# A nanobody against a bacterial SnoaL-like domain

A histidine lies near the end of the target's chain, in a strand where a valine and a glutamine flank it. The target is a bacterial SnoaL-like domain-containing protein, possibly shown as a single domain, and the binder is a nanobody. The structures and binding outcomes here are all predictions, with no affinity measurements behind them.

Target sequence: MSVVDIEAFNADWLKAWSDKDTERLVSFYSEDTVYMDPQTAGGLKGRGALRTYLQGLFGATPEMVYVPEAVWVIEGGFCGRWICTVGPDGAGGKLRGFDLVLLKDGEITHNEVYVHQLPA

Starting nanobody: QVQLVESGGGLVQPGGSLRLSCAASGFTVSSYWMSWVRQAPGEGFEWVSSINKDGETFDGDSAKGRFTTSRDDAKNTLYLQMSNLQPEDTGVYYCATWITDEDGGLHLSWGQGTQVTVSS

Numbering runs sequentially along each chain and follows no antibody scheme. Each step makes one or more replacements in the current lead and is judged against it. The first lead is the starting nanobody, which the model cannot place on the target with confidence.

## CDR3 and the terminal strand

In the first step, leucine 106 to histidine in CDR3 is evaluated for its effect on binding, and the predicted call is neutral. The histidine is modelled against target Val115 and Gln117, but these contacts bring no clear advantage, and the starting design remains the lead.

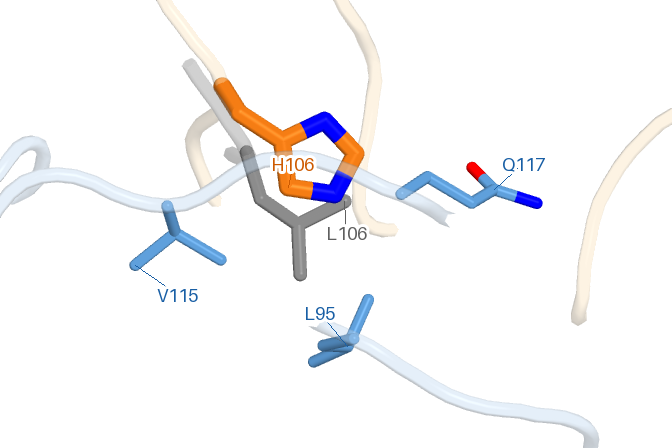
Leucine 106 to histidine near target Val115 and Gln117, with the old side chain gray, the new one orange and target residues blue. Only one of the repeated predictions is pictured each time, with dashes for its possible hydrogen bonds; some don't hold up in repeat predictions, and the text doesn't count them.

Per the model, leucine 106 to alanine probably boosts affinity greatly. Where leucine gives no dependable pose, alanine rests against target Val115, His116 and Gln117 and forms a backbone-to-backbone hydrogen bond with Val115. A small side chain plausibly lets the main chains approach closely enough to pair. This design becomes the current lead.

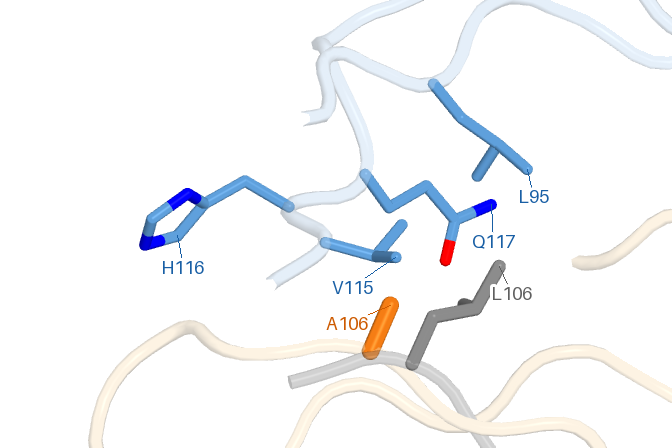
Leucine 106 to alanine beside target Val115, His116 and Gln117.

## Two target loops and the end of the strand

The binder is next changed by asparagine 52 to tyrosine in CDR2, and what follows for predicted binding is severe impairment. The asparagine only grazes target Ala91, and with tyrosine the complex cannot be placed reliably. The large ring may not fit beside this loop, so Asn52 stays.

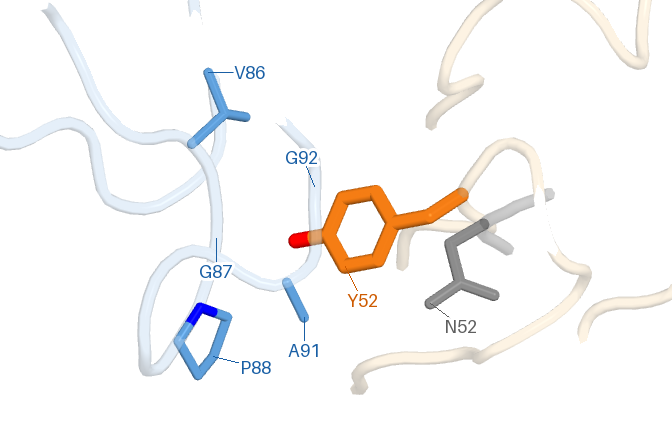
Asparagine 52 to tyrosine near target Pro88, Ala91 and Gly92.

Leucine 108 to serine, in CDR3, is assessed as strongly unfavorable for predicted binding. The leucine lies against target Gln39, whereas the serine variant has no trustworthy pose. Glutamine offers nonpolar carbons beneath its amide, and serine is probably too short and polar to cover them.

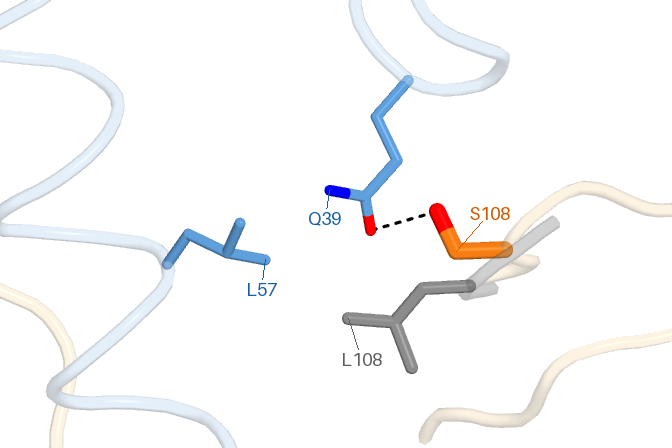
Leucine 108 to serine near target Gln39 and Leu57.

According to the model, threonine 100 to leucine in CDR3 probably lowers affinity. The threonine just brushes target Gln117, and leucine presses on it more fully, so added contact does not explain the result. A greasy group may be poorly suited to this polar neighbor.

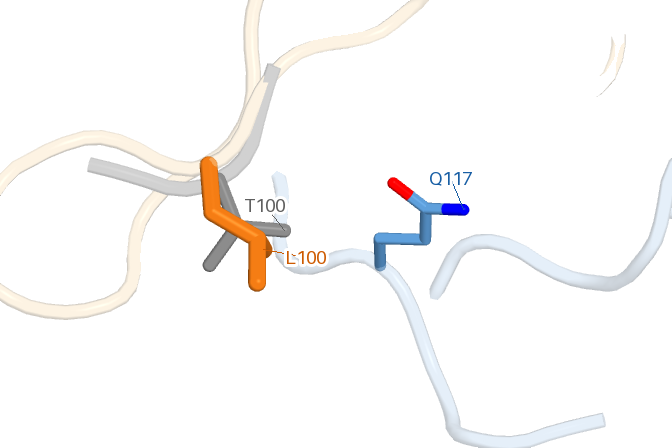
Threonine 100 to leucine beside target Gln117.

Changing phenylalanine 58 to leucine in CDR2 brings a large loss of predicted binding. The phenylalanine sits on target Pro88 and Ala91, and without it the pose becomes uncertain. Aromatic faces stack well on proline rings, and branched leucine is likely a poor substitute. The lead still carries Ala106 as its only replacement.

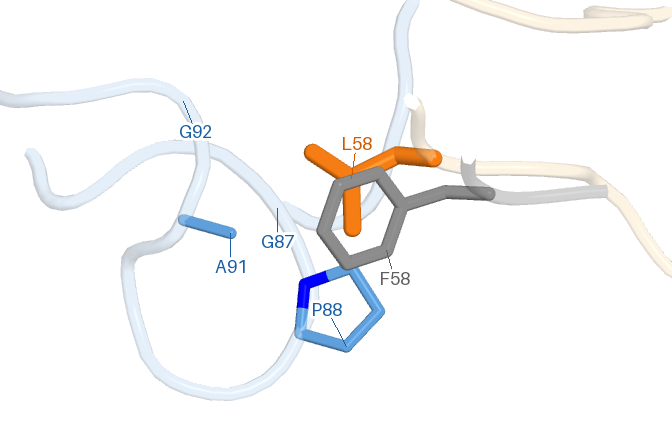
Phenylalanine 58 to leucine near target Pro88 and Ala91.

## Between the strand and Gln39

Alanine 106 to tryptophan is evaluated, and the predicted effect on binding is highly unfavorable. Alanine's close fit to the target strand, with its hydrogen bond to Val115, gives way to a complex the model cannot settle. The indole is probably too bulky for so tight an approach.

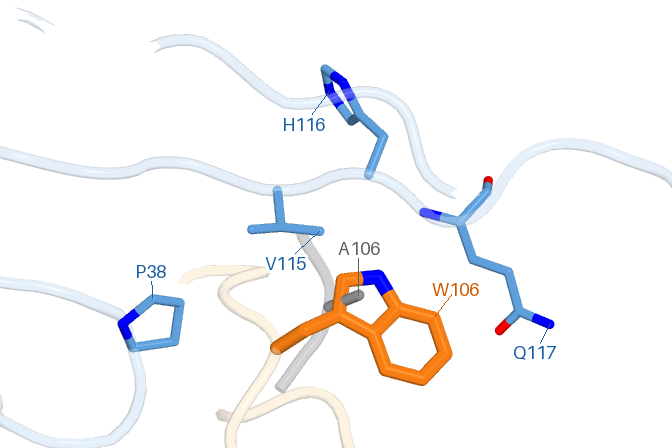
Alanine 106 to tryptophan near target Val115, His116 and Gln117.

Per the model, tyrosine 32 to arginine in CDR1, together with glycine 104 to aspartate and leucine 108 to methionine in CDR3, probably lowers affinity. Binder residue 32 skims target Gln117 in either form, and residue 104 trades faint contact with target Val115 and His116 for faint contact with Pro38. Methionine keeps leucine's hold on target Gln39, while framework Trp47 gains contact with target Ala60. These shifts identify no single cause, and none of the replacements is kept.

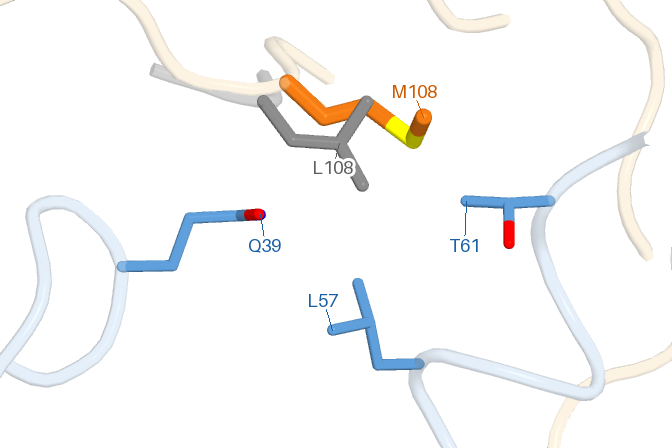
Leucine 108 to methionine near target Gln39, Leu57 and Thr61.

When the binder is changed by leucine 108 to asparagine, predicted binding is badly impaired. The packing on target Gln39 is gone, along with any reliable pose. Asparagine approaches leucine in size, so this result and the serine one together suggest that the position needs nonpolar character.

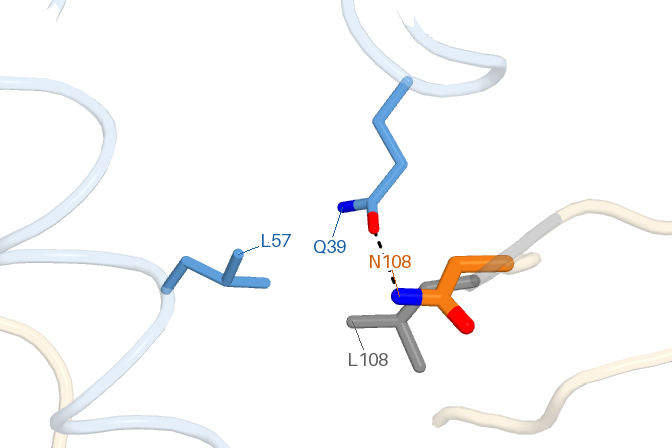
Leucine 108 to asparagine near target Gln39 and Leu57.

For alanine 106 to tyrosine, the computed call on binding is unfavorable. Tyrosine touches target Leu95 and Val115 but gives up His116, Gln117 and the backbone hydrogen bond. Contact with target Ala60 also passes from binder Trp110 to Trp47, suggesting that the nanobody shifts to accommodate the ring. Ala106 is retained.

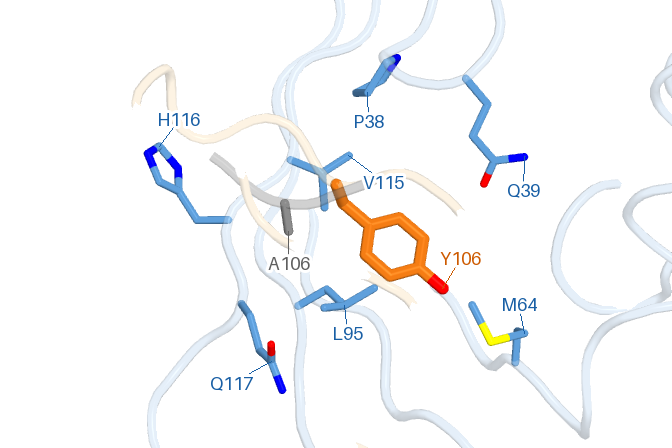
Alanine 106 to tyrosine near target Leu95 and Val115.

## The chain end and the surface around Leu95

The model indicates that lysine 53 to leucine in CDR2 probably weakens affinity. Lysine reaches Ala120, the last target residue shown, while leucine makes no lasting contact. Lysine's length, and possibly its charge near the chain end, may account for the difference.

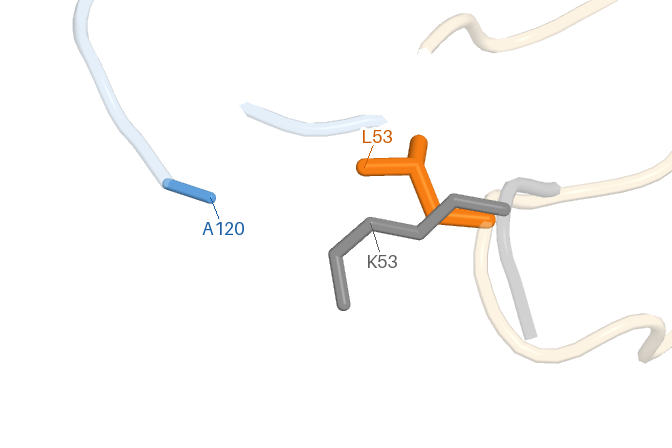
Lysine 53 to leucine near target Ala120.

The binder is changed by tryptophan 98 to methionine in CDR3, and the expected consequence is poorer binding. Both side chains lean on target Leu95, so the contacts leave the loss unexplained. Flexible methionine may fill the space less firmly than a rigid ring.

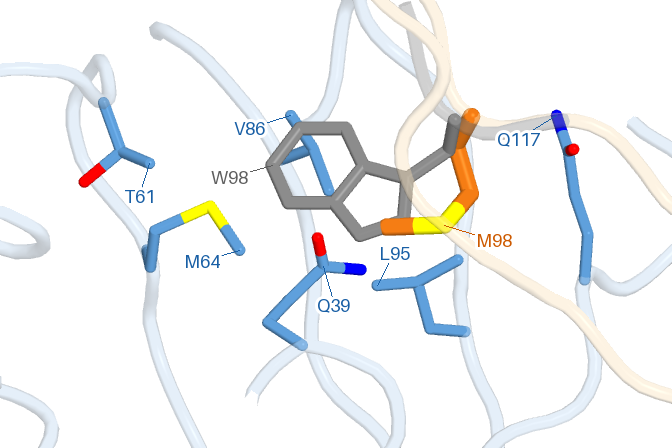
Tryptophan 98 to methionine near target Met64, Val86 and Leu95.

Glycine 105 to lysine, also in CDR3, is judged unfavorable for predicted binding. Glycine lightly touches target Val115 and His116, whereas lysine lies along Tyr114. The new packing apparently fails to repay some cost, perhaps that of bringing a charge into the interface. The lead is unchanged.

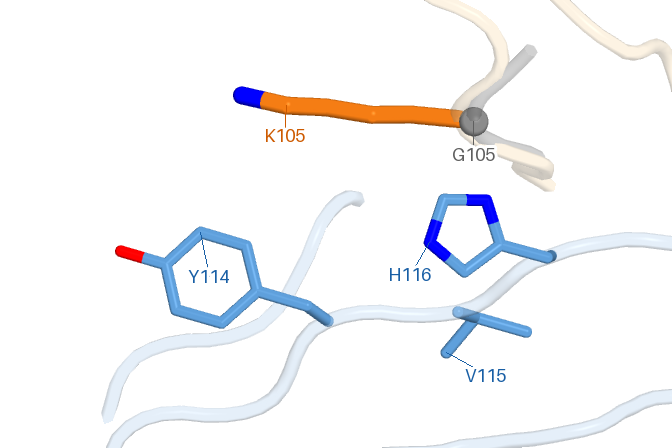
Glycine 105 to lysine beside target Tyr114, Val115 and His116.

Per the model, combining tryptophan 33 to phenylalanine in CDR1, phenylalanine 58 to tyrosine and threonine 100 to serine probably raises affinity substantially. Binder Phe33 keeps tryptophan's contacts with target Pro62, Val86, Ala91 and Gly92, though not Gly87. Tyr58 preserves a ring on target Pro88 and Ala91, and Ser100, like threonine, only skirts target Gln117.

Elsewhere, binder Trp98 gains a backbone hydrogen bond to target Gln117, while Leu108 loosens from target Gln39. The interface may have reseated slightly, but no single replacement can take the credit. All three join Ala106 in the current lead.

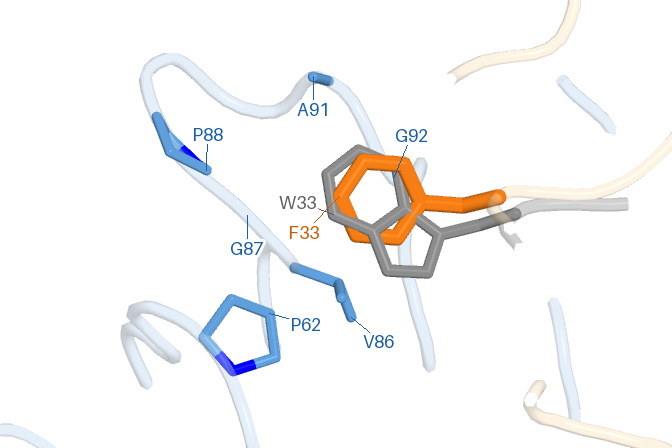
Tryptophan 33 to phenylalanine among target Pro62, Val86, Ala91 and Gly92.

With tryptophan 98 to isoleucine, there is essentially no net effect on predicted binding. Tryptophan now contacts target Met64, Leu95 and Gln117, while isoleucine contacts Val86 and Leu95 and keeps the backbone hydrogen bond to Gln117. A stiff, branched side chain may serve where methionine does not, although the two are tested in different leads. Trp98 stays.

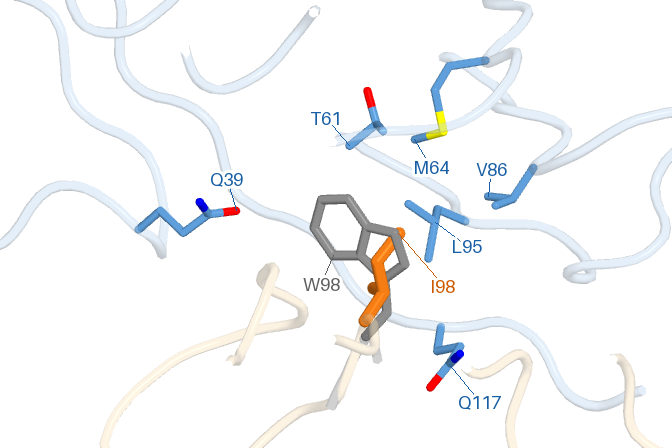
Tryptophan 98 to isoleucine near target Met64, Val86, Leu95 and Gln117.

## The strand and the Pro38 loop

Glycine 105 to glutamine is evaluated, and the predicted call on binding is favorable. Glycine makes only glancing contact with target Pro38 and Val115, but glutamine packs against Pro38 and Tyr114 and hydrogen-bonds to the Val115 backbone. Binder Trp98 also picks up target Gln39. Lysine reaches Tyr114 too, in an earlier lead, so the neutral amide and its hydrogen bond are the likely advantage. Gln105 enters the current lead.

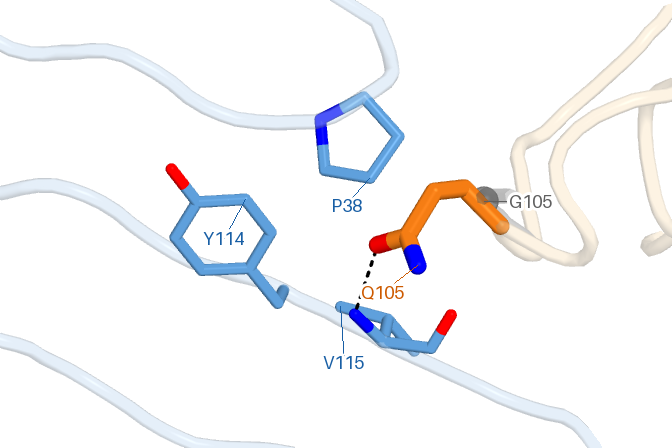
Glycine 105 to glutamine beside target Pro38, Tyr114 and Val115.

In the model, asparagine 52 to histidine, alanine 106 to valine and leucine 108 to methionine together probably reduce affinity. Binder His52 meets target Ala91 more fully than asparagine does, and Val106 keeps alanine's strand pairing while adding target Gln117. Met108 replaces leucine's marginal contacts with packing on target Thr61 and a backbone hydrogen bond to Gln39.

However, binder Trp98 and His107 both lose their packing on target Gln39, and Trp98 loses its hydrogen bond to Gln117. These losses may outweigh the local gains, though they cannot be traced to one replacement. The lead stands.

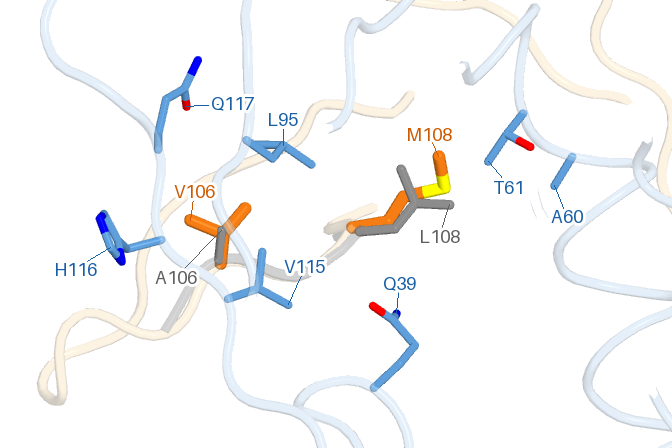
Alanine 106 to valine and leucine 108 to methionine near target Gln39, Thr61, Val115 and Gln117.

## The whole interface

The best design overall carries Phe33, Tyr58, Ser100, Gln105 and Ala106. It has a confidently modelled interface and is predicted to bind far better than the start.

Final nanobody: QVQLVESGGGLVQPGGSLRLSCAASGFTVSSYFMSWVRQAPGEGFEWVSSINKDGETYDGDSAKGRFTTSRDDAKNTLYLQMSNLQPEDTGVYYCATWISDEDGQAHLSWGQGTQVTVSS

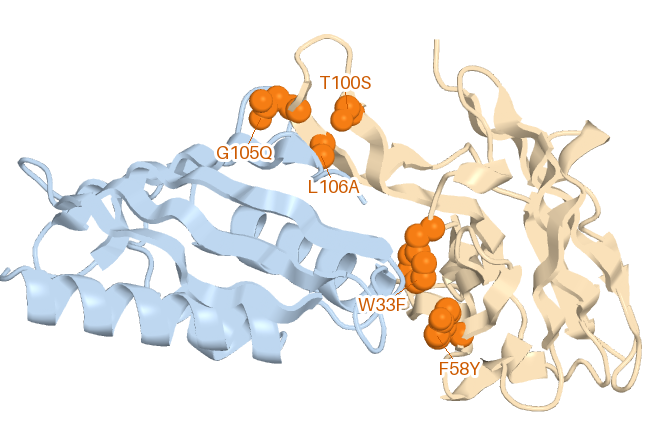
The final complex, with the target pale blue, the binder pale orange and the side chains that differ from the start as orange spheres.

The predictions favor a binder that hydrogen-bonds to the target's terminal strand. Alanine at binder position 106 allows backbone pairing with target Val115, and glutamine at 105 bonds to the same residue while packing on Pro38 and Tyr114. Position 98 suits a firm hydrophobic side chain on target Leu95, either tryptophan or isoleucine, with its backbone bonded to Gln117.

They also favor aromatic rings at binder positions 33 and 58, over the target surface formed by Pro62, Val86, Pro88 and Ala91. Binder His107 covers target Pro38 and Gln39. Framework Val37, Phe45 and Trp110 gather around target Ala60, and Trp47 pairs its backbone with target Gly59, although no step tests these positions.

The choices to avoid, on these predictions, are bulky residues at binder position 106, short polar ones at 108, tyrosine at 52, methionine at 98, lysine at 105, and leucine at 53, 58 or 100. Extra contact alone is a poor guide on this target, where the modelled gains come with new hydrogen bonds to the strand.